The starting design was a 123-residue nanobody whose three binding loops, CDR1 to CDR3, lay across helices and strands of a Bradyrhizobium thioesterase. All structures and effects on binding described here were computed, and none was measured.

Target sequence: MPTLELSTAWLDFNGHLTERRFLQLCGSGTEYLLSHLGIGNEYRGRGSFYTLETHLSHLGELHAGDRVVVTTQVLSADEKRLHLFHVIRREFAEKPAATGEQMLIHVDAPTGRSAPVQGMVRERIQELAELHAHLPLPMQAGAGIRMRLSRTPTSATTREQVSR

Starting nanobody, numbered sequentially along the chain rather than by an antibody scheme: QVQLVESGGGLVQAGGSLRLSCTASGRSISLFSVAWFRQAPGKERDRVSAIDGTGSTTWYHDSVKGRFTISRDNAKNTVYLQMNSLKPEDTAVYYCAALPEVGLGTEGEYSYWGQGTQVTVSS

Co-folded model of the target and the binder:
């Protein structure tokens, strides 16, 4: 992904990047990675990736005029699932400003059901996942929002979206 | 594991041109974003250009924009840096570096490095 400059339209009244815009940056990282792997317009008739789960961390402030770099790492993958980790940094900064962890699932276009990724794209995903396994694990990786409903039935809860 | 070997460095007069090559072995270079770095004596190593795995995204340091062009030929497992209108301040050891495809990343994220090739631009 190229470096992106943030506009004032992307910030809330406290001067922080809104959740919607953060998700948009993560989505841009996902789209970039999938396109690199061969999931683009020609693949669209075969299937698409859908997001099952997202975990966001806001670690530092971003302001209008900041230039940001988004990186997207594959934490794991199987025949139909893709576990991604996005890091948003100001250009040249060491520390992340934000992170997004996502689980995606491949859905077959003709049937509308989850199914293995087709063709050479499946092999390319596995190759990239192998290379990414040698990268440092982000400190926030694997931290998810989970509540056991039997323990806090009346508390504010984050519902887990489950899909096959 | 990917191994990177630079070539094409040398001595050139100011205003001249050189083309650097970075050839990968062990893995397809298409799985990587690739960058050229340079380090002059007594200076920090700086990224001068980068290209993503498909070649669709490139980046140039302001000091080289319009003079340097990064490109890739994945069939030859090679990334190039075409350096035109060379100046004495371009004199440095040039390094090819690779990052498993996450995007272009930041300078500190590049994890595979070549040995470097000397470029010397004389007046």
């Amino acid at each position: 992904m190229p470096t992106l400059e943030l506009s004032t339209a992307w910030l809330d009244f406290n001067g922080h990047l809104t959740e919607r815009r953060f998700l948009q940056l993560c989505g841009s990282g996902t789209e970039y990675l999938l396109s690199h792997l061969g999931i683009g317009n020609e693949y669209r008739g075969r299937g698409s990736f859908y997001t099952l789960e997202t975990h966001l961390s806001h670690l530092g402030e971003l302001h209008a005029g900041d230039r940001v770099v988004v990186t997207t790492q594959v934490l794991s993958a199987d025949e139909k699932r893709l576990h991604l980790f996005h890091v948003i940094r100001r250009e040249f900064a060491e520390k992340p400003a934000a992170t997004g962890e996502q689980m995606l699932i491949h859905v077959d276009a003709p049937t509308g059901r989850s199914a293995p990724v087709q063709g050479m794209v499946r092999e390319r995903i596995q190759e990239l996942a192998e290379l990414h396994a040698h990268l440092p694990l982000p400190m926030q990786a694997g931290a998810g929002i989970r509540m056991r409903l039997s323990r806090t039935p009346t508390s504010a809860t984050t519902r887990e979206q489950v899909s096959r | 594991q990917v191994q990177l070997v630079e070539s094409g460095g040398g001595l050139v007069q100011a205003g001249g041109s050189l083309r650097l090559s970075c050839t990968a072995s062990g893995r397809s270079i298409s799985l990587f974003s690739v960058a050229w770095f340079r380090q002059a004596p007594g200076k920090e190593r700086d990224r001068v250009s980068a290209i993503d795995g498909t070649g669709s995204t490139t980046w140039y340091h302001d000091s080289v924009k319009g003079r340097f062009t990064i490109s890739r030929d994945n069939a030859k497992n090679t990334v190039y840096l075409q350096m035109n209108s060379l100046k004495p301040e371009d004199t440095a050891v040039y390094y090819c570096a690779a990052l498993p495809e996450v995007g272009l990343g930041t300078e500190g994220e590049y994890s595979y490095w070549g040995q470097g090739t000397q470029v010397t631009v004389s007046s």

CDR1 rested on a target helix, with Leu31 and Phe32 against target Leu131 and Arg27 paired with target Glu130. CDR2 met a second helix, where its Asp52 hydrogen-bonded to target Tyr32 and its Thr54 lay against target His36. CDR3 reached from these helices to the target's strands, its Val102 forming a backbone hydrogen bond with target Thr72 and its Glu109 a salt bridge with target Arg89.

The first candidate combined three CDR3 substitutions, E101L, E109Q and S111T, and the modelled interface improved. Glu101 had contacted target Tyr32, His36 and His132, whereas leucine lay against target Thr71, Gln73 and Leu135. The neighbouring Val102 now packed against target Tyr32 and Leu33. Gln109 gave up the salt bridge, and position 111 made no lasting contact as either residue. Nonpolar repacking may have outweighed the lost polar bonds, although no single substitution could be credited. All three were carried forward as the running best.

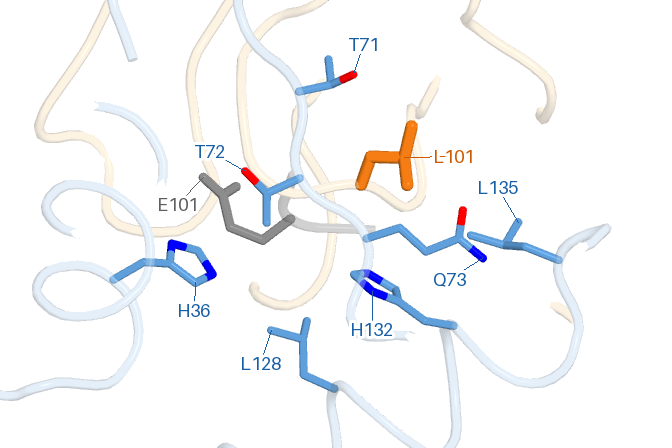
E101L is shown near target Thr71, Gln73 and Leu135, with the old side chain gray, the new one orange and target residues blue. In every panel, a dashed line is a polar contact in that particular model; the description keeps to bonds found in a majority of the models.

T106E, also in CDR3, was predicted to weaken binding. Thr106 had rested against target Arg89, and glutamate kept that contact while adding a salt bridge. An exposed ion pair may not repay the cost of stripping water from its charges. The substitution was dropped.

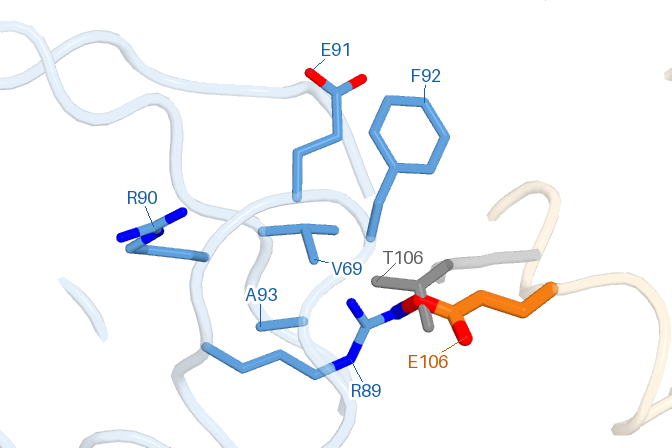
T106E is shown with target Val69, Arg89 and Glu91.

With L101W, the modelled interface deteriorated sharply. Leucine had fitted against target Thr71, Gln73 and Leu135, but tryptophan only grazed target Thr72 and His132. The broad, rigid ring apparently could not occupy the same niche, and Leu101 stayed.

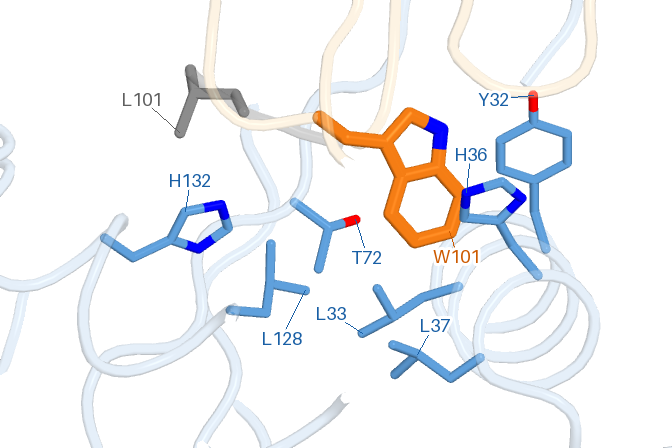
L101W is shown with target Tyr32, Thr72 and His132.

The next candidate carried G53R and T57Q in CDR2 and V102N in CDR3. Its predicted effect was strongly negative, and no reliable binding arrangement emerged. In the running best, Gly53 skirted target His36, Thr57 touched the target's N-terminus, and Val102 nestled among target Tyr32, Leu33 and Leu128. A polar amide in that hydrophobic setting or a long arginine replacing glycine could each have been responsible. None of the three was kept.

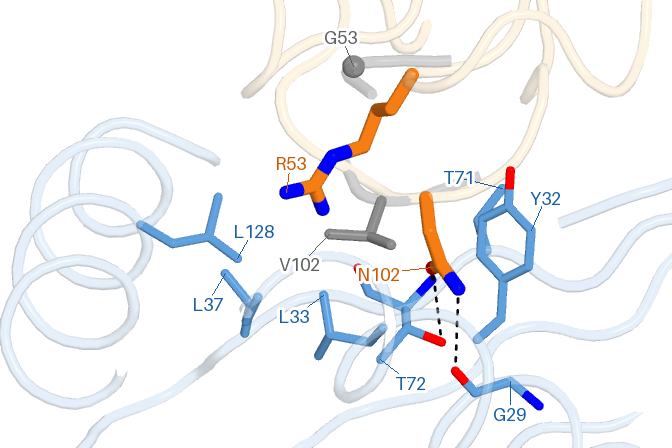
V102N and G53R are shown with target Tyr32, Leu33, Thr72 and Leu128.

L99K, in CDR3, was predicted to be harmful and was discarded. Leu99 had no steady contact with the target, and lysine merely brushed target Thr71, while the binder's Thr106 lost its hold on target Arg89. The leucine may have helped indirectly by supporting the loop's shape.

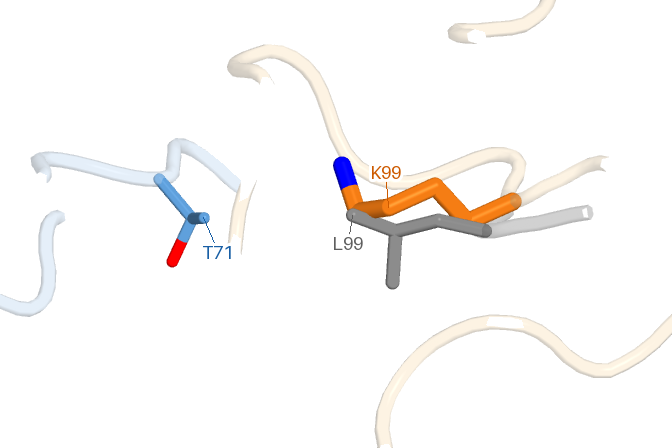
L99K is shown beside target Thr71.

In CDR1, L31M left the modelled interface essentially unchanged. Leucine had packed against target Glu127 and Leu131, and methionine against Glu127 and Leu128. One hydrophobic side chain seemed to serve as well as the other along this helix, so the running best retained leucine.

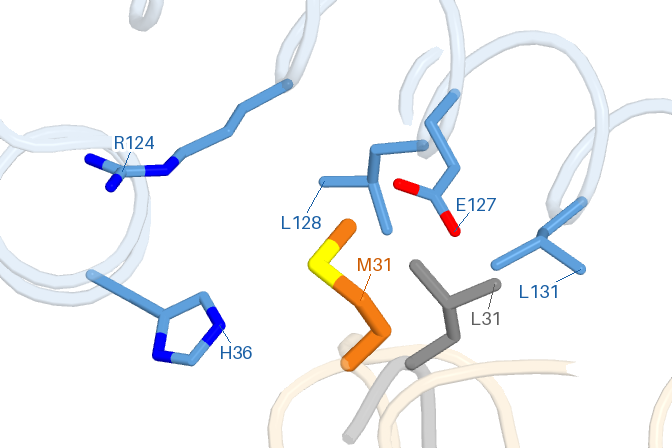
L31M is shown with target Glu127, Leu128 and Leu131.

D52V, in CDR2, was predicted to strengthen binding. Aspartate had both hydrogen-bonded to target Tyr32 and packed against it, and valine kept only the packing. A small nonpolar group probably suited the aromatic ring better than a carboxylate, which is costly to shield from water. The binder's Gln1 also gained a hydrogen bond to target His134. Val52 joined the running best.

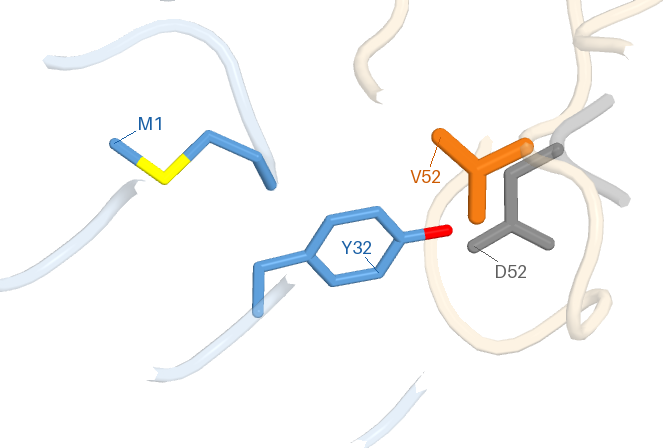
D52V is shown with target Met1 and Tyr32.

When R27V, S56E and G108L were made together, one in each loop, the modelled interface deteriorated. Val27 could not replace the arginine's salt bridge to target Glu130, and Glu56 lost the serine's faint contact with target Tyr32. Leu108 packed against target Glu94, which glycine had only approached. The missing charge pair was a plausible cause, though it was not tested alone, and the set was rejected.

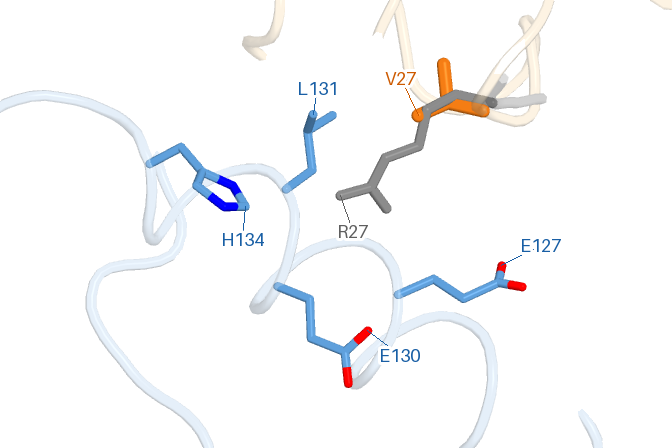
R27V is shown with target Glu127, Glu130 and Leu131.

The predicted effect of P100I, in CDR3, was positive. Like proline, isoleucine packed against target Leu131 and Leu135 and made a backbone hydrogen bond to target His132, so its own contacts did not explain the gain. Elsewhere, the binder's Arg27 paired with target Glu127 and its Thr54 gained packing and a backbone hydrogen bond with target Tyr32, suggesting that the loops had settled a little differently. This candidate became the running best.

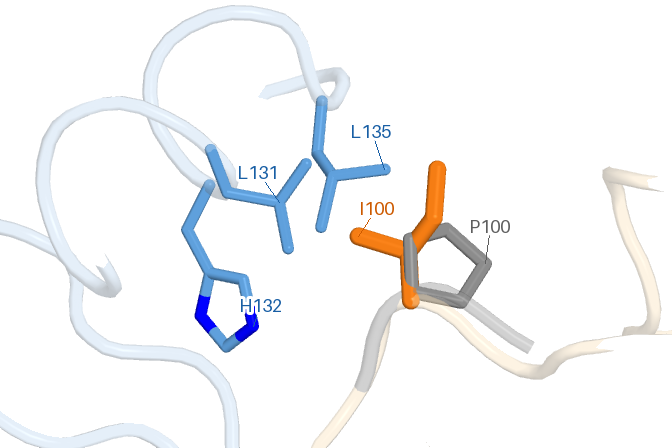
P100I is shown with target Leu131, His132 and Leu135.

T54S, in CDR2, was predicted to be very harmful. Threonine had lain against target Tyr32 and His36, but serine scarcely reached either, and the backbone hydrogen bonds from binder positions 53 and 54 to that tyrosine disappeared. The two side chains differ by only a methyl group, which appeared to seat the loop on the helix. Thr54 was retained.

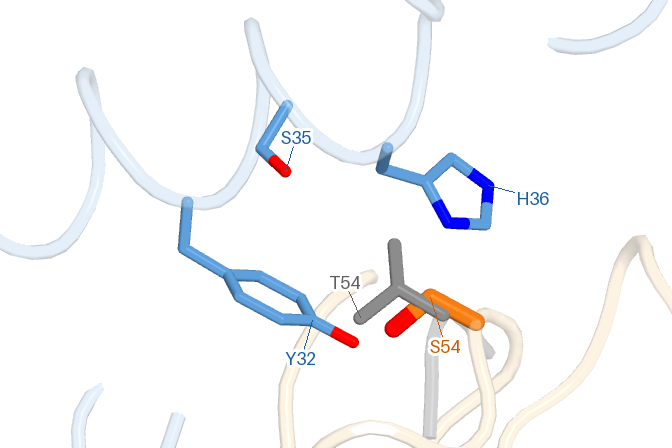
T54S is shown with target Tyr32, Ser35 and His36.

G105P, in CDR3, was predicted to weaken binding greatly and was not adopted. Glycine had made only glancing contact with target Val69 and Thr71, yet with proline the nanobody could not be placed with confidence. Proline restricts the backbone, and the loop may have needed a conformation that it could not take.

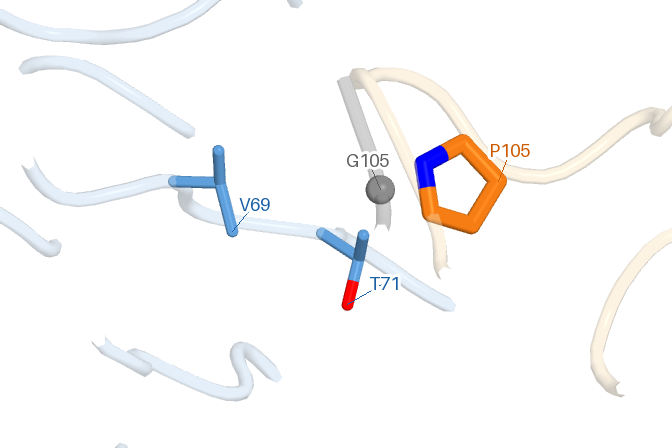
G105P is shown with target Val69 and Thr71.

Another candidate brought together V52I, G103K and Q109D. The predicted effect was severely negative, and the complex had no dependable orientation. Val52 had packed against target Tyr32, Gly103 had passed close to target Pro2, Tyr32 and Val70, and Gln109 had skimmed target Thr71 and Arg89. Crowding by lysine was one possible explanation, but the three effects could not be separated. The running best stood.

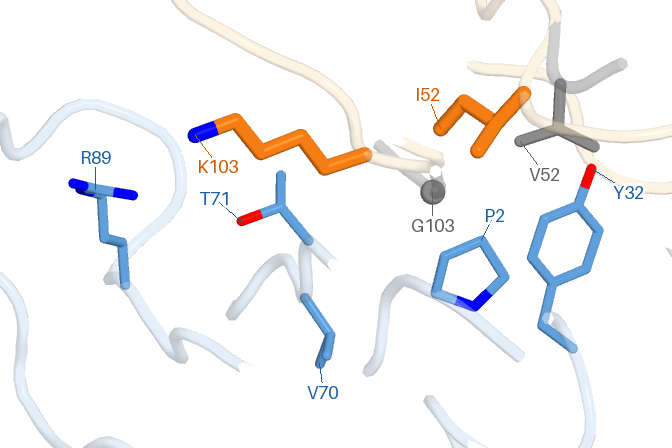
G103K and V52I are shown near target Pro2, Tyr32 and Val70, with the variant laid onto the earlier design's pose.

G103E alone also made the modelled interface deteriorate markedly. Unlike glycine, glutamate packed against target Tyr32, Thr71 and Thr72 and hydrogen-bonded to the last of these. However, the nanobody shifted, pulling its Val52 and Gly53 off the tyrosine and breaking its Arg27 salt bridge. There seemed to be no room for this side chain in the original arrangement, and glycine stayed.

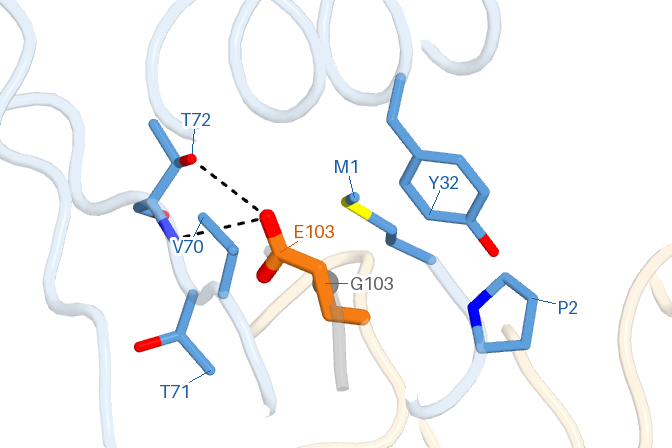
G103E is shown with target Tyr32, Val70, Thr71 and Thr72.

T106P was predicted to be harmless but brought no clear benefit. Proline preserved threonine's packing against target Arg89 and added contacts with target Ala93 and Glu94. Position 106 thus appeared to accept a compact, uncharged residue more readily than the earlier glutamate. The running best kept threonine.

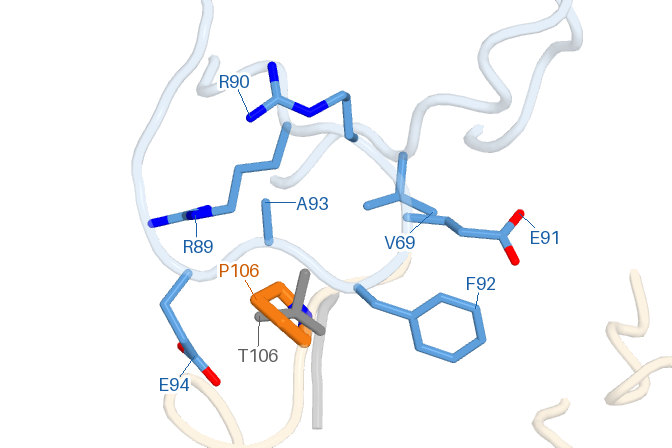
T106P is shown with target Arg89, Ala93 and Glu94.

A candidate that paired two reversions, V52D and I100P, with G103V was predicted to weaken binding substantially. Asp52 traded packing on target Tyr32 for a hydrogen bond, and Pro100 kept the contacts isoleucine had made. Val103 pressed against target Met1, Tyr32 and Thr71, while the binder's Gly53 and Thr54 lost their bonds to the tyrosine. Undoing two favorable substitutions and filling the space at position 103 could all have contributed. The candidate was set aside.

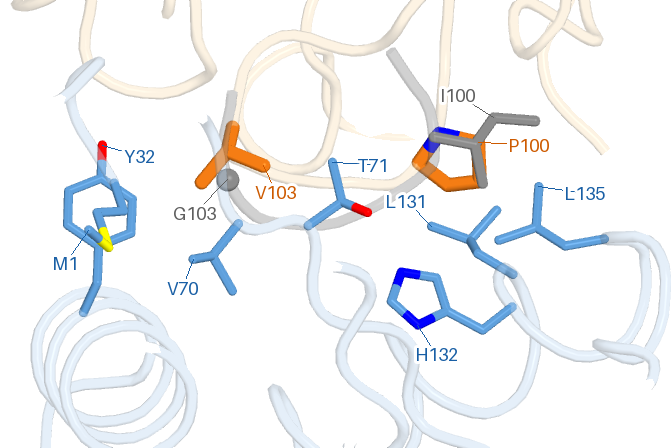
I100P and G103V are shown with target Tyr32, Thr71, Leu131 and Leu135.

For L31I, L104N and T106S together, the predicted effect was strongly negative. Ile31 touched more of the target than leucine had, adding His36, Leu128 and Leu131. Asn104 kept the backbone hydrogen bond to target Val70 but lost leucine's packing on target Thr3 and Val69, and Ser106 let go of target Arg89. The nanobody moved, and its Gly53 and Thr54 parted from target Tyr32. Weaker nonpolar anchoring of CDR3 may have allowed the shift, though no one substitution was isolated. None was carried forward.

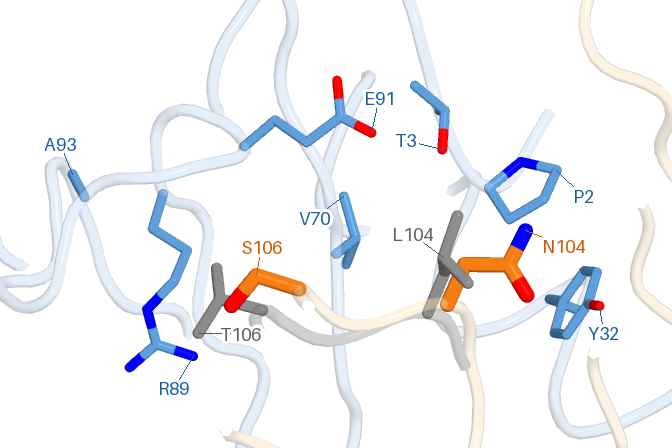
L104N and T106S are shown with target Pro2, Thr3, Val70 and Arg89.

G53T, in CDR2, was predicted to be highly harmful. Threonine kept glycine's backbone hydrogen bond to target Tyr32 and added hydrogen bonds to Tyr32 and His36. Meanwhile the binder's Thr54 lost its own bond to the tyrosine, Val102 left target His36, and the Arg27 salt bridge broke. The added side chain probably displaced better-placed neighbours, so Gly53 remained.

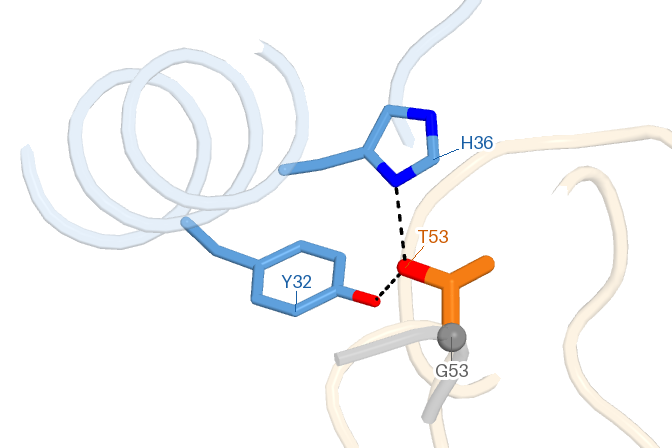
G53T is shown with target Tyr32 and His36.

With S30W, W59Y and Q109D, one in each loop, the modelled interface deteriorated greatly. Trp30 packed against target Arg124 in place of a backbone hydrogen bond. Tyr59 still hydrogen-bonded to target Glu91 but exchanged packing on target Phe92 for Thr3, and Asp109 formed a salt bridge with target Arg89. The binder's Gly53 and Thr54 again lost contact with target Tyr32, which may have outweighed the new interactions. The cause could not be traced to one substitution, and all were rejected.

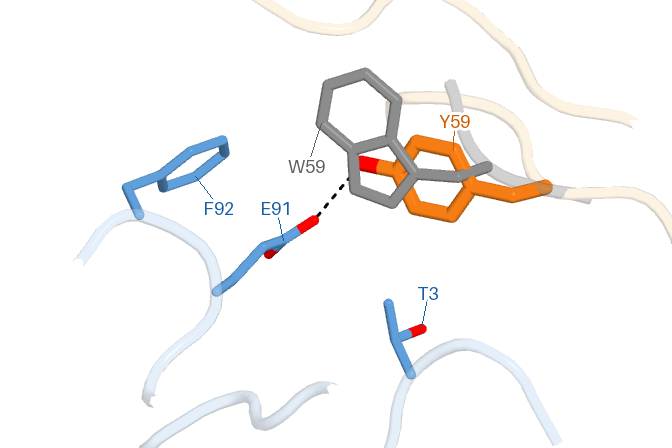
W59Y is shown with target Thr3, Glu91 and Phe92.

The best design overall was the candidate that introduced P100I, which also carried D52V, E101L, E109Q and S111T. Its interface was modelled with confidence, and it was predicted to bind far better than the starting nanobody.

Final sequence: QVQLVESGGGLVQAGGSLRLSCTASGRSISLFSVAWFRQAPGKERDRVSAIVGTGSTTWYHDSVKGRFTISRDNAKNTVYLQMNSLKPEDTAVYYCAALILVGLGTEGQYTYWGQGTQVTVSS

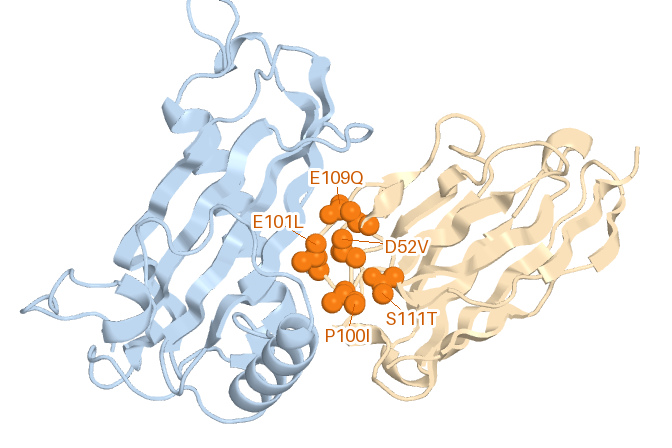
The whole final complex is shown with the target pale blue, the binder pale orange and the side chains that differ from the start as orange spheres.

The predictions favored a binder that fitted closely around target Tyr32 and His36, using a small hydrophobic residue at position 52, glycine at 53 and threonine at 54. In CDR3 they favored medium-sized aliphatic side chains: Ile100 against target Leu131 and Leu135, Leu101 against Thr71, Gln73 and Leu135, Val102 among Tyr32, Leu33, His36 and Leu128, and Leu104 against Pro2, Thr3 and Val69. Backbone hydrogen bonds from positions 102 and 104 held this loop to the target strand, with glycines at 103 and 105. At the edges, leucine or methionine suited position 31 and threonine or proline suited 106. Arg27, paired with a target glutamate, and Trp59, against target Glu91 and Phe92, seemed worth keeping, although neither was varied alone.

The changes to avoid, by the same predictions, were side chains at glycines 53 and 103, proline at 105, a bulky ring at 101, lysine at 99 and loss of the methyl group at 54. No candidate that added an acidic partner for target Arg89 came out ahead, and new contacts did not pay when they disturbed the fit around target Tyr32.